Engineer: The target is the 8-oxo-dGTP diphosphatase from Albimonas: MTRHPGPLGPAQGDPDEAFALAAPWERPGEEAAAAVYAVDEAGRILMQLRDDLPGLAGAGRWSPFGGGVEPGETLREAAVREFLEETGLHLAPRGLVPWARAISGRASRMRLYTYLARLPAPAEAIRLGEGAGFALWTPRQMRAIPLTQALAEASLALAGRIEAGTLPPLD

The starting binder is a 116-residue nanobody: EVQLQASGGGLVQAGGSLRLSCAASRSISDFIYMGWYRQAPGKQRELVASILRSGRTFYPDSVKGRFAISRDNAENTVYLQMNSLKPEDTAVYYCNTLIKGEGEFWGQGTQVTVSS

Backbone model:
Amino acid sequence: MTRHPGPLGPAQGDPDEAFALAAPWERPGEEAAAAVYAVDEAGRILMQLRDDLPGLAGAGRWSPFGGGVEPGETLREAAVREFLEETGLHLAPRGLVPWARAISGRASRMRLYTYLARLPAPAEAIRLGEGAGFALWTPRQMRAIPLTQALAEASLALAGRIEAGTLPPLD
Amino acid sequence: EVQLQASGGGLVQAGGSLRLSCAASRSISDFIYMGWYRQAPGKQRELVASILRSGRTFYPDSVKGRFAISRDNAENTVYLQMNSLKPEDTAVYYCNTLIKGEGEFWGQGTQVTVSS
């Protein structure tokens, strides 16, 4: 069994093993993306509705906020940058908790890494940078909305962990 | 490693203006973002302005239209122009940055006091 190349950047990056597998880790591509599930104090999960534009992966489906890792960035740095670009909200890099990893179903087979974080401000403070919209979903609602396929299992597992009261502290 | 030095605070009458500076010990052109936070006694530190490497800026509603962040790459400095100051703006102001592969760094604070 061939070991997948790690997404590790400089010493501040998390190793692949910190992220639970959400799907088979086969033939990962060279590119990576980092995303954040921001959870509010009521246990609702911030999700983005992807634009229904031609060529966009996951169009019309809900995903955590995130995007591609730039050269020289760690996964945490990319997650914080993308969250800021897309929502206008700041996250502390050290407050991110590794959650799950998956491989995109697109030809690039992009490596997708997700973090958990506390939502740092009420939803009214969000300044959406792209996408058709956003919402805070309860764990039960997460099972009823169309989720991006690559992260569906990671999203539903999170909902289950919140319902069970077993989510790690998010501060 | 980087050192950030915030300066330009002081005492000002309500309605007045101040310009804060955050000087970095090295080039800022590749910093992921630079930001200004403030902390009043007994309150949590809060973001008041940030600027991405792209030049895009963010402000909370409490200061939007009154505060403006800008950067000068040649001087390795980020500025916060604060206009129409209110007593509620009284706080210690801190700058910070996120640097690729190095993480987050904070400067020392500079006191801003707005008298009525």

How does it sit on the target?

Analyst: All structures and binding changes here are computational predictions, not observations. Numbering is sequential along each chain, with no antibody scheme.

The binder covers the target helix bearing E77, V80, R81, L84 and E85, using I32 and Y33 in CDR1, L52 and F58 in CDR2, and L98 in CDR3. The backbone of binder residues G101, E102 and G103 hydrogen-bonds to target E77. Binder Y33, Y37, L47 and S50 surround the target's loop residue H90, while binder D61 and K100 form salt bridges with target R127 and E70, respectively.

Engineer: Taking that as the parent sequence, is the binder substitution I32H predicted to weaken the interaction?

Analyst: Yes, it weakens the modelled interaction. Isoleucine rests against target E77 and R81. Histidine keeps R81 but trades E77 for a hydrogen bond to target E73, and the binder shifts. The new bond apparently does not repay the lost nonpolar packing.

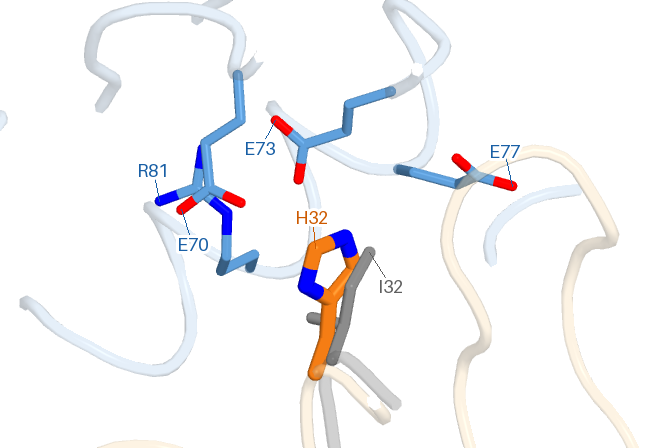
I32H is shown with the old side chain in gray, the new one in orange, and target E70, E73, E77 and R81 in blue. In every panel, a dashed line is a polar contact in that particular model; the text goes by what most predictions agree on, which may be fewer bonds.

Engineer: Should I32E/G101H be considered a gain-of-binding variant in the predictions?

Analyst: No, predicted binding falls sharply. In the parent sequence both positions touch target E77, but the variant cannot be placed reliably. Glutamate may be repelled by E77, or histidine may crowd the CDR3 turn; the effects cannot be separated.

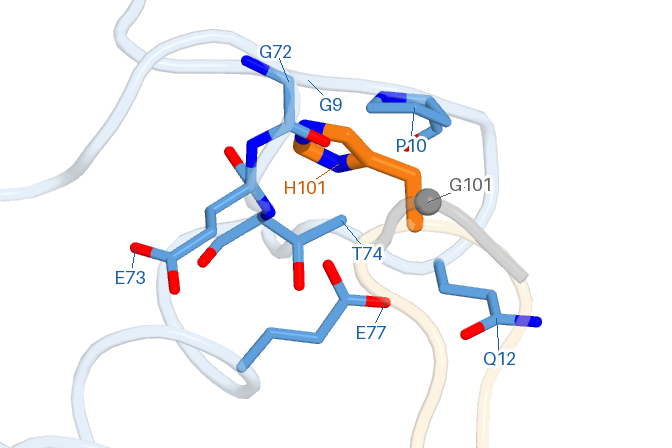
G101H is overlaid on the parent sequence's pose, near target G72, T74 and E77.

Engineer: True or false: with F58T/G103N, the binder is expected to bind less well than the parent sequence.

Analyst: True, it is predicted to bind far less well, with no dependable pose. Binder F58 lies against target L84 and G88, and the G103 backbone bonds to target E77. Either substitution could disturb its patch.

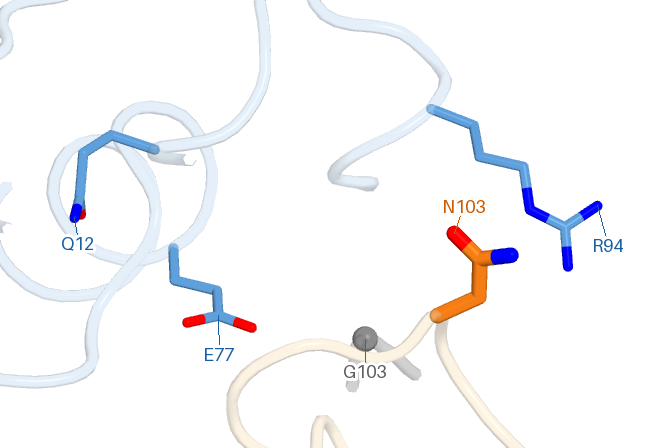
G103N is shown with target Q12, E77 and R94.

Engineer: Does F58N/G103F weaken the computed interaction?

Analyst: Yes, greatly, and the model finds no convincing arrangement. A polar amide replaces the ring beside target L84, while a bulky ring replaces a glycine that bonds to target E77. Both are plausible causes.

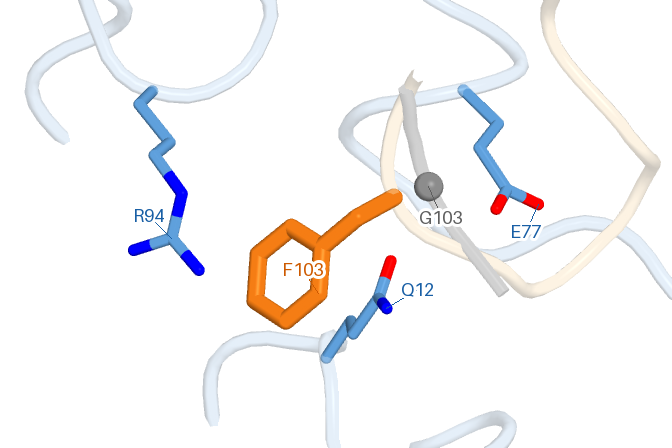
G103F is overlaid on the parent sequence's pose, beside target Q12, E77 and R94.

Engineer: Does D30N/R56K count as a predicted gain of binding?

Analyst: Yes, it gains binding in the model and becomes the parent sequence. Binder position 30 has no lasting target contact before or after, and K56 keeps arginine's hydrogen bond to the backbone of target E85. Binder Y33 also gains contact with target V80. Removing a negative charge may suit this acidic surface, but the direct contacts do not explain the gain, and neither substitution can take sole credit.

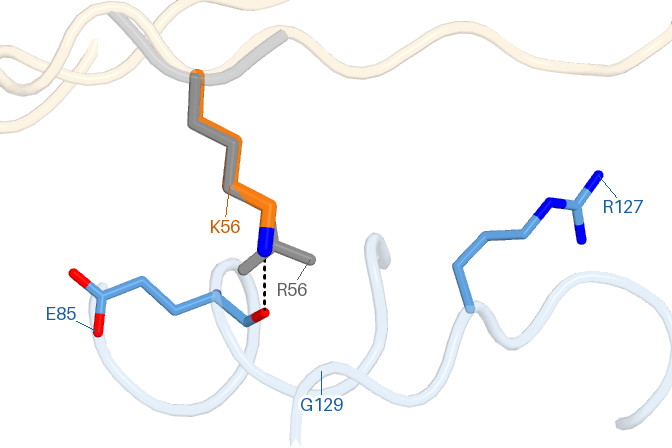
R56K is shown with target E85, R127 and G129.

Engineer: True or false: F58L/G101V lowers predicted binding relative to this parent sequence.

Analyst: True, computed binding is much poorer, and the placement becomes uncertain. Binder G101 bonds through its backbone to target G72 and E77, where a branched valine may not fit. Leucine also alters the side chain facing target L84, so the cause stays open.

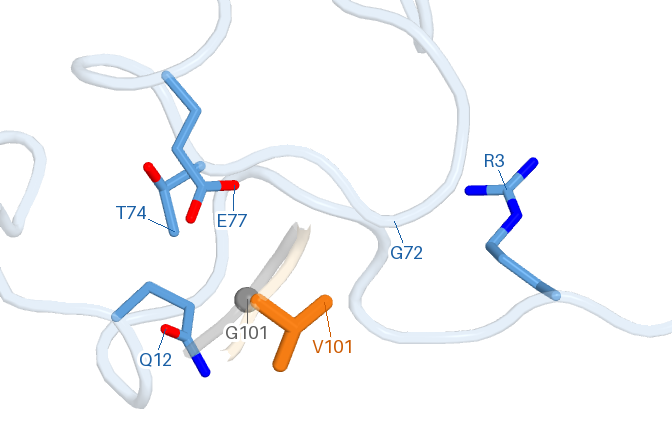
G101V is shown with target G72, T74 and E77.

Engineer: Is L98I expected to weaken the interaction?

Analyst: Yes, the predicted interaction is far weaker. Binder L98 nestles against target E77, V80 and P93, whereas the variant has no reliable pose. Isoleucine is equally large but branches closer to the backbone, which suggests that shape matters here beyond hydrophobicity.

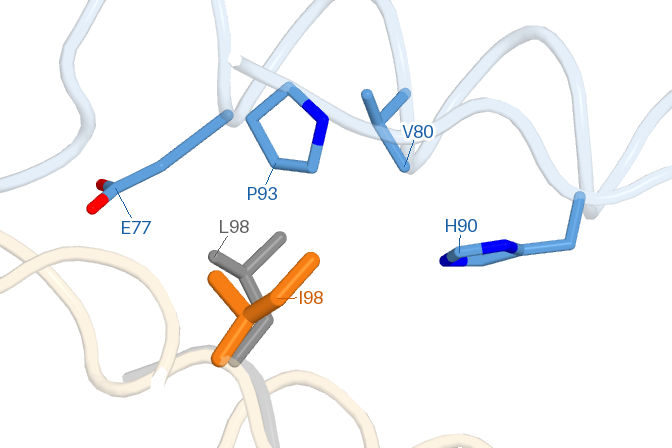
L98I is shown with target E77, V80, H90 and P93.

Engineer: Should Y33G/F58R be considered a gain-of-binding variant in the model?

Analyst: No, it loses much of its predicted binding and has no well-defined placement. Binder Y33 covers target V80, L84 and H90, and binder F58 also meets L84. Removing one ring and replacing the other with a charge probably strips the cover from this largely nonpolar patch.

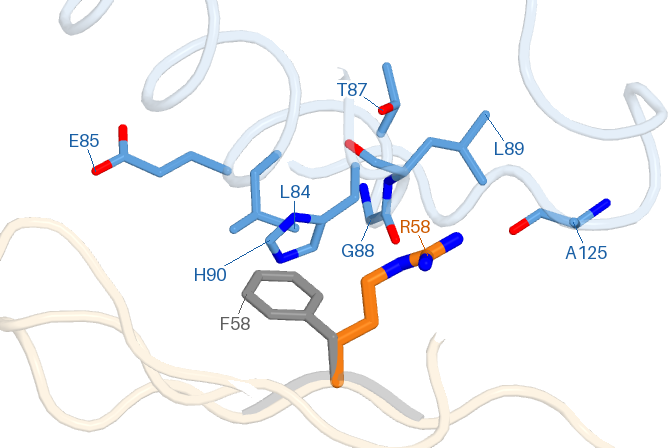
F58R is overlaid on the parent sequence's pose, near target L84, E85 and G88.

Engineer: True or false: with G101A/E102R, modelled binding falls below that of the parent sequence.

Analyst: False; it is predicted to bind about as well, though it is not carried forward. Binder A101 keeps the backbone bond to target E77 but loses the one to G72. Position 102 only grazes the target with either charge, which may explain its tolerance. The salt bridge from binder K100 to target E70 also disappears, with no clear net cost.

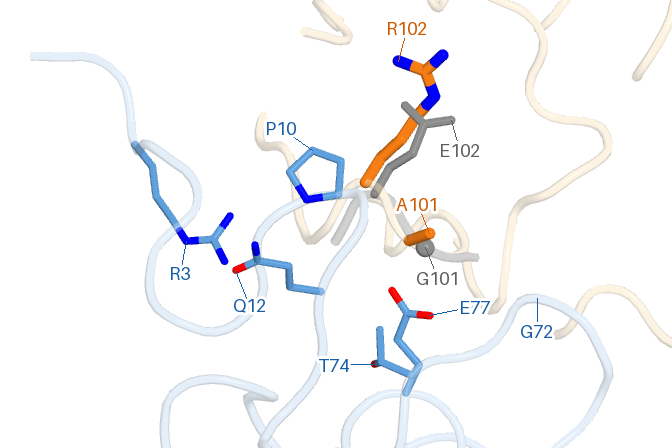
G101A/E102R is shown with target Q12, G72, T74 and E77.

Engineer: Does G103L weaken the modelled interaction?

Analyst: Yes, severely, leaving no trustworthy pose. Binder G103 offers its backbone to target E77, and leucine may crowd the site or resist the backbone shape required. This single substitution suggests that G103N and G103F could also have been harmful alone.

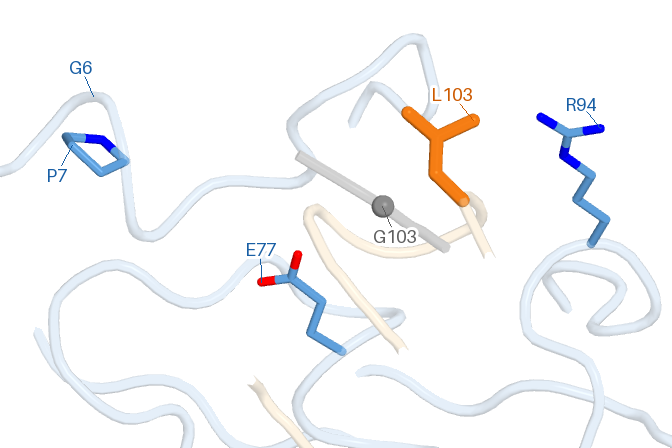
G103L is shown with target G6, P7, E77 and R94.

Engineer: Is F58I a predicted gain-of-binding variant?

Analyst: Yes, it gains computed binding and becomes the parent sequence. Isoleucine keeps contact with target L84 and gives up G88. Binder Y37 and E104 now press against target H90, with E104 also hydrogen-bonding to it. Meanwhile binder Y33 loses target V80 and H90, and binder L52 loses target L84. A smaller hydrophobic side chain may let the interface settle more favorably around H90.

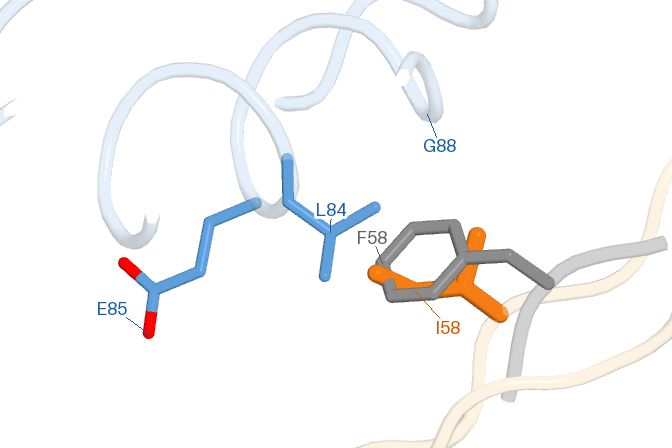
F58I is shown with target L84, E85 and G88.

Engineer: True or false: with L98V, the binder is expected to hold the target less well.

Analyst: True, far less well in the prediction, with no settled pose. In this parent sequence, L98 leans on target E77. Valine is shorter and, like isoleucine, branches next to the backbone, again suggesting that leucine's shape is what fits.

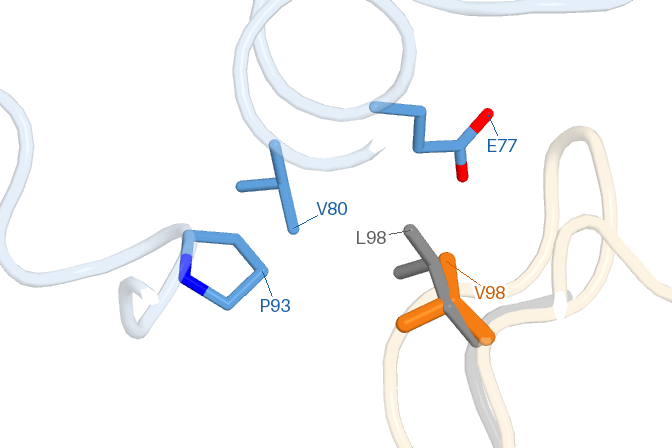
L98V is shown with target E77, V80 and P93.

Engineer: Is E104Q predicted to weaken the interaction?

Analyst: Yes, the computed loss is large. Binder E104 hydrogen-bonds to target H90 and lies against H90 and P93, while the variant cannot be positioned with confidence. Glutamine has nearly the same shape, so the negative charge or the carboxylate's strength as a hydrogen-bond acceptor probably matters.

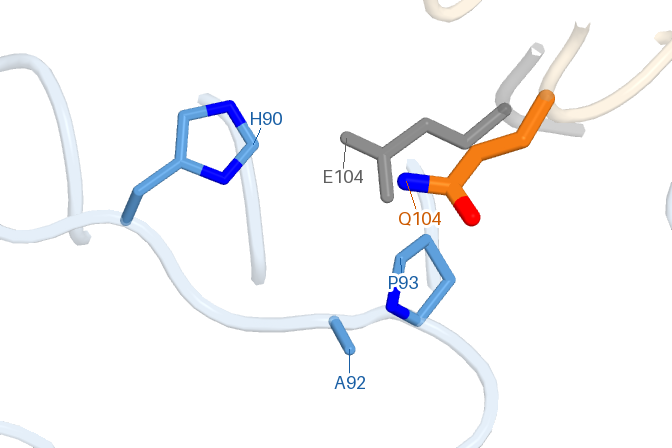
E104Q is shown with target H90, A92 and P93.

Engineer: Should I32M/L98Y be considered a gain in modelled binding?

Analyst: No, predicted binding drops steeply. Binder M32 keeps target E77 and R81 but loses E73, while binder Y98 adds a hydrogen bond to E77 and reaches target P93. The pose shifts: binder Y33 and S50 gain contact with target H90, and binder L52 with target L84, but the Y37 packing and E104 contacts at H90 are lost. That exchange may be the cost, though either substitution could drive it.

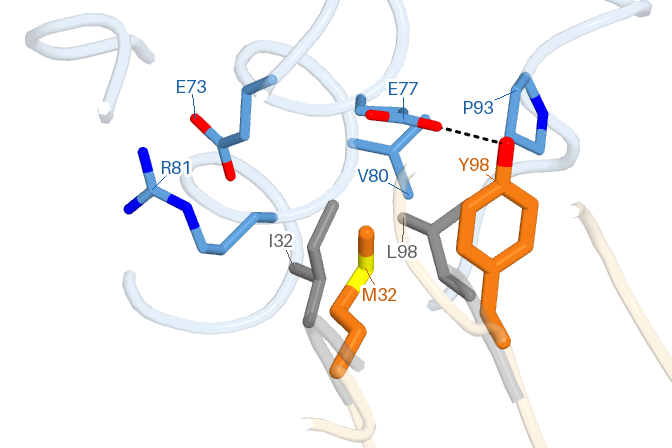
I32M/L98Y is shown with target E73, E77, R81 and P93.

Engineer: True or false: Y33E leaves predicted binding below that of the parent sequence.

Analyst: True, far below, and the model yields no credible placement. Binder Y33 sits against target L84. Glutamate removes the ring and puts a charge beside that hydrophobic side chain, which is probably a poor match.

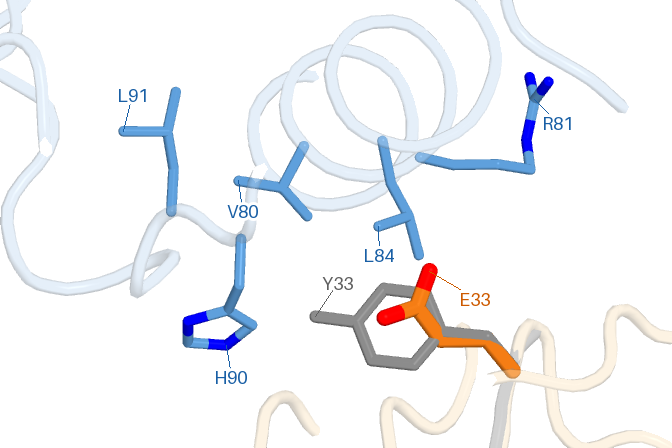
Y33E is overlaid on the parent sequence's pose, near target V80, L84 and H90.

Engineer: Does Y33F/I99V weaken the computed interaction?

Analyst: Yes, it is predicted to be weaker. Binder F33 keeps target L84 and adds V80, while position 99 only brushes target E77 either way. Binder L98 gains target V80, and binder G101 gains a backbone bond to target A11, but binder E104 no longer rests against target H90. These mixed changes do not clearly explain the loss or single out either substitution.

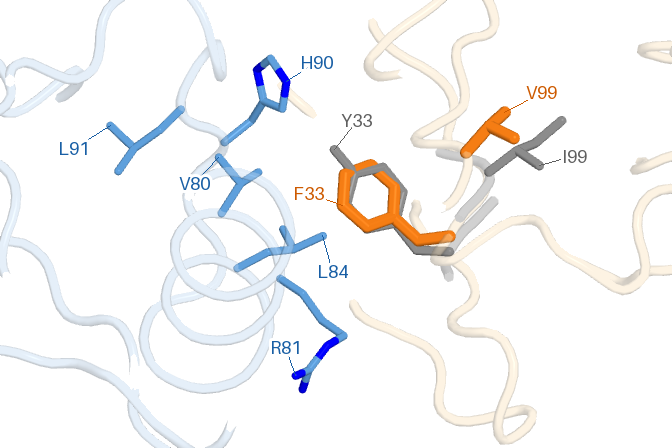
Y33F/I99V is shown with target V80, L84 and H90.

Engineer: Should I58H be considered a predicted gain-of-binding variant?

Analyst: No, it loses a great deal of modelled binding. Histidine keeps target L84, bonds to its backbone and reaches target G88. Binder Y33 and Y37 gain hydrogen bonds to target H90, yet binder E104 loses its packing there. Phenylalanine also reaches G88 and lacks that E104 contact, so a ring at 58 may favor a poorer arrangement, with histidine's polarity a possible further cost.

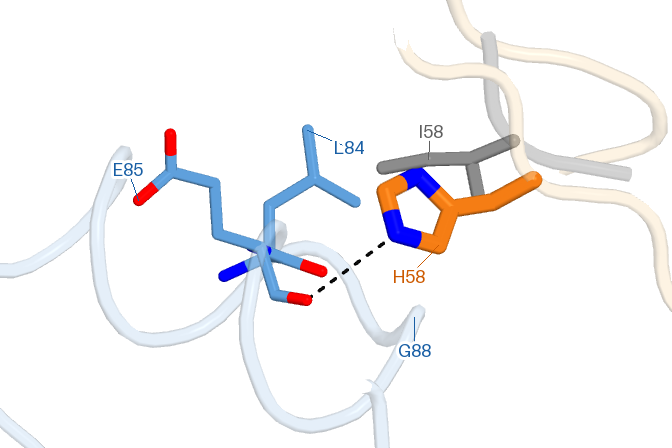
I58H is shown with target L84, E85 and G88.

Engineer: Which design comes out best overall?

Analyst: The one carrying D30N/R56K/F58I, which has a confidently modelled interface and is predicted to bind far better than the start: EVQLQASGGGLVQAGGSLRLSCAASRSISNFIYMGWYRQAPGKQRELVASILRSGKTIYPDSVKGRFAISRDNAENTVYLQMNSLKPEDTAVYYCNTLIKGEGEFWGQGTQVTVSS

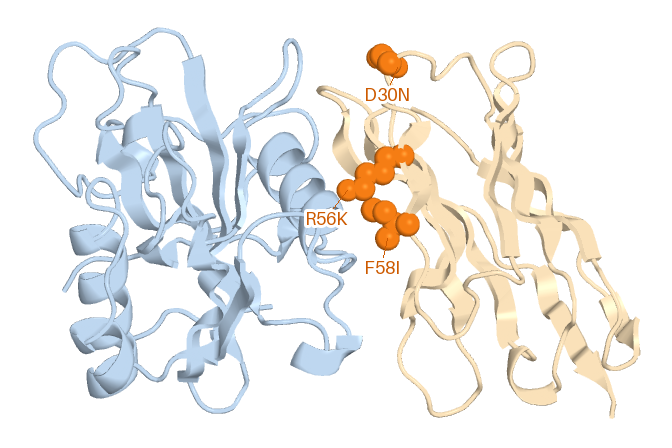
The final complex is shown with the target in pale blue, the binder in pale orange and the side chains that differ from the start as orange spheres.

Engineer: What does this target want from a binder?

Analyst: The predictions favor hydrophobic cover along the target helix: binder I32 against E77 and R81, L98 against E77, and Y33 with a compact I58 against L84. They also favor a CDR3 backbone at 101 to 103 that bonds to target E77, with glycine at 103, and a glutamate at binder 104 meeting target H90 alongside binder Y37 and W106. At the edge, binder D61 keeps its salt bridge with target R127. Binder N30 and K56 are favored as a pair, and A101 with R102 is tolerated.

On the binder, the predictions argue against branching next to the backbone at 98, bulk at 103, glutamate at 33, histidine at 32 or 58, and glutamine at 104. Extra hydrogen bonds alone are a poor guide, since several variants gain them and still lose predicted binding.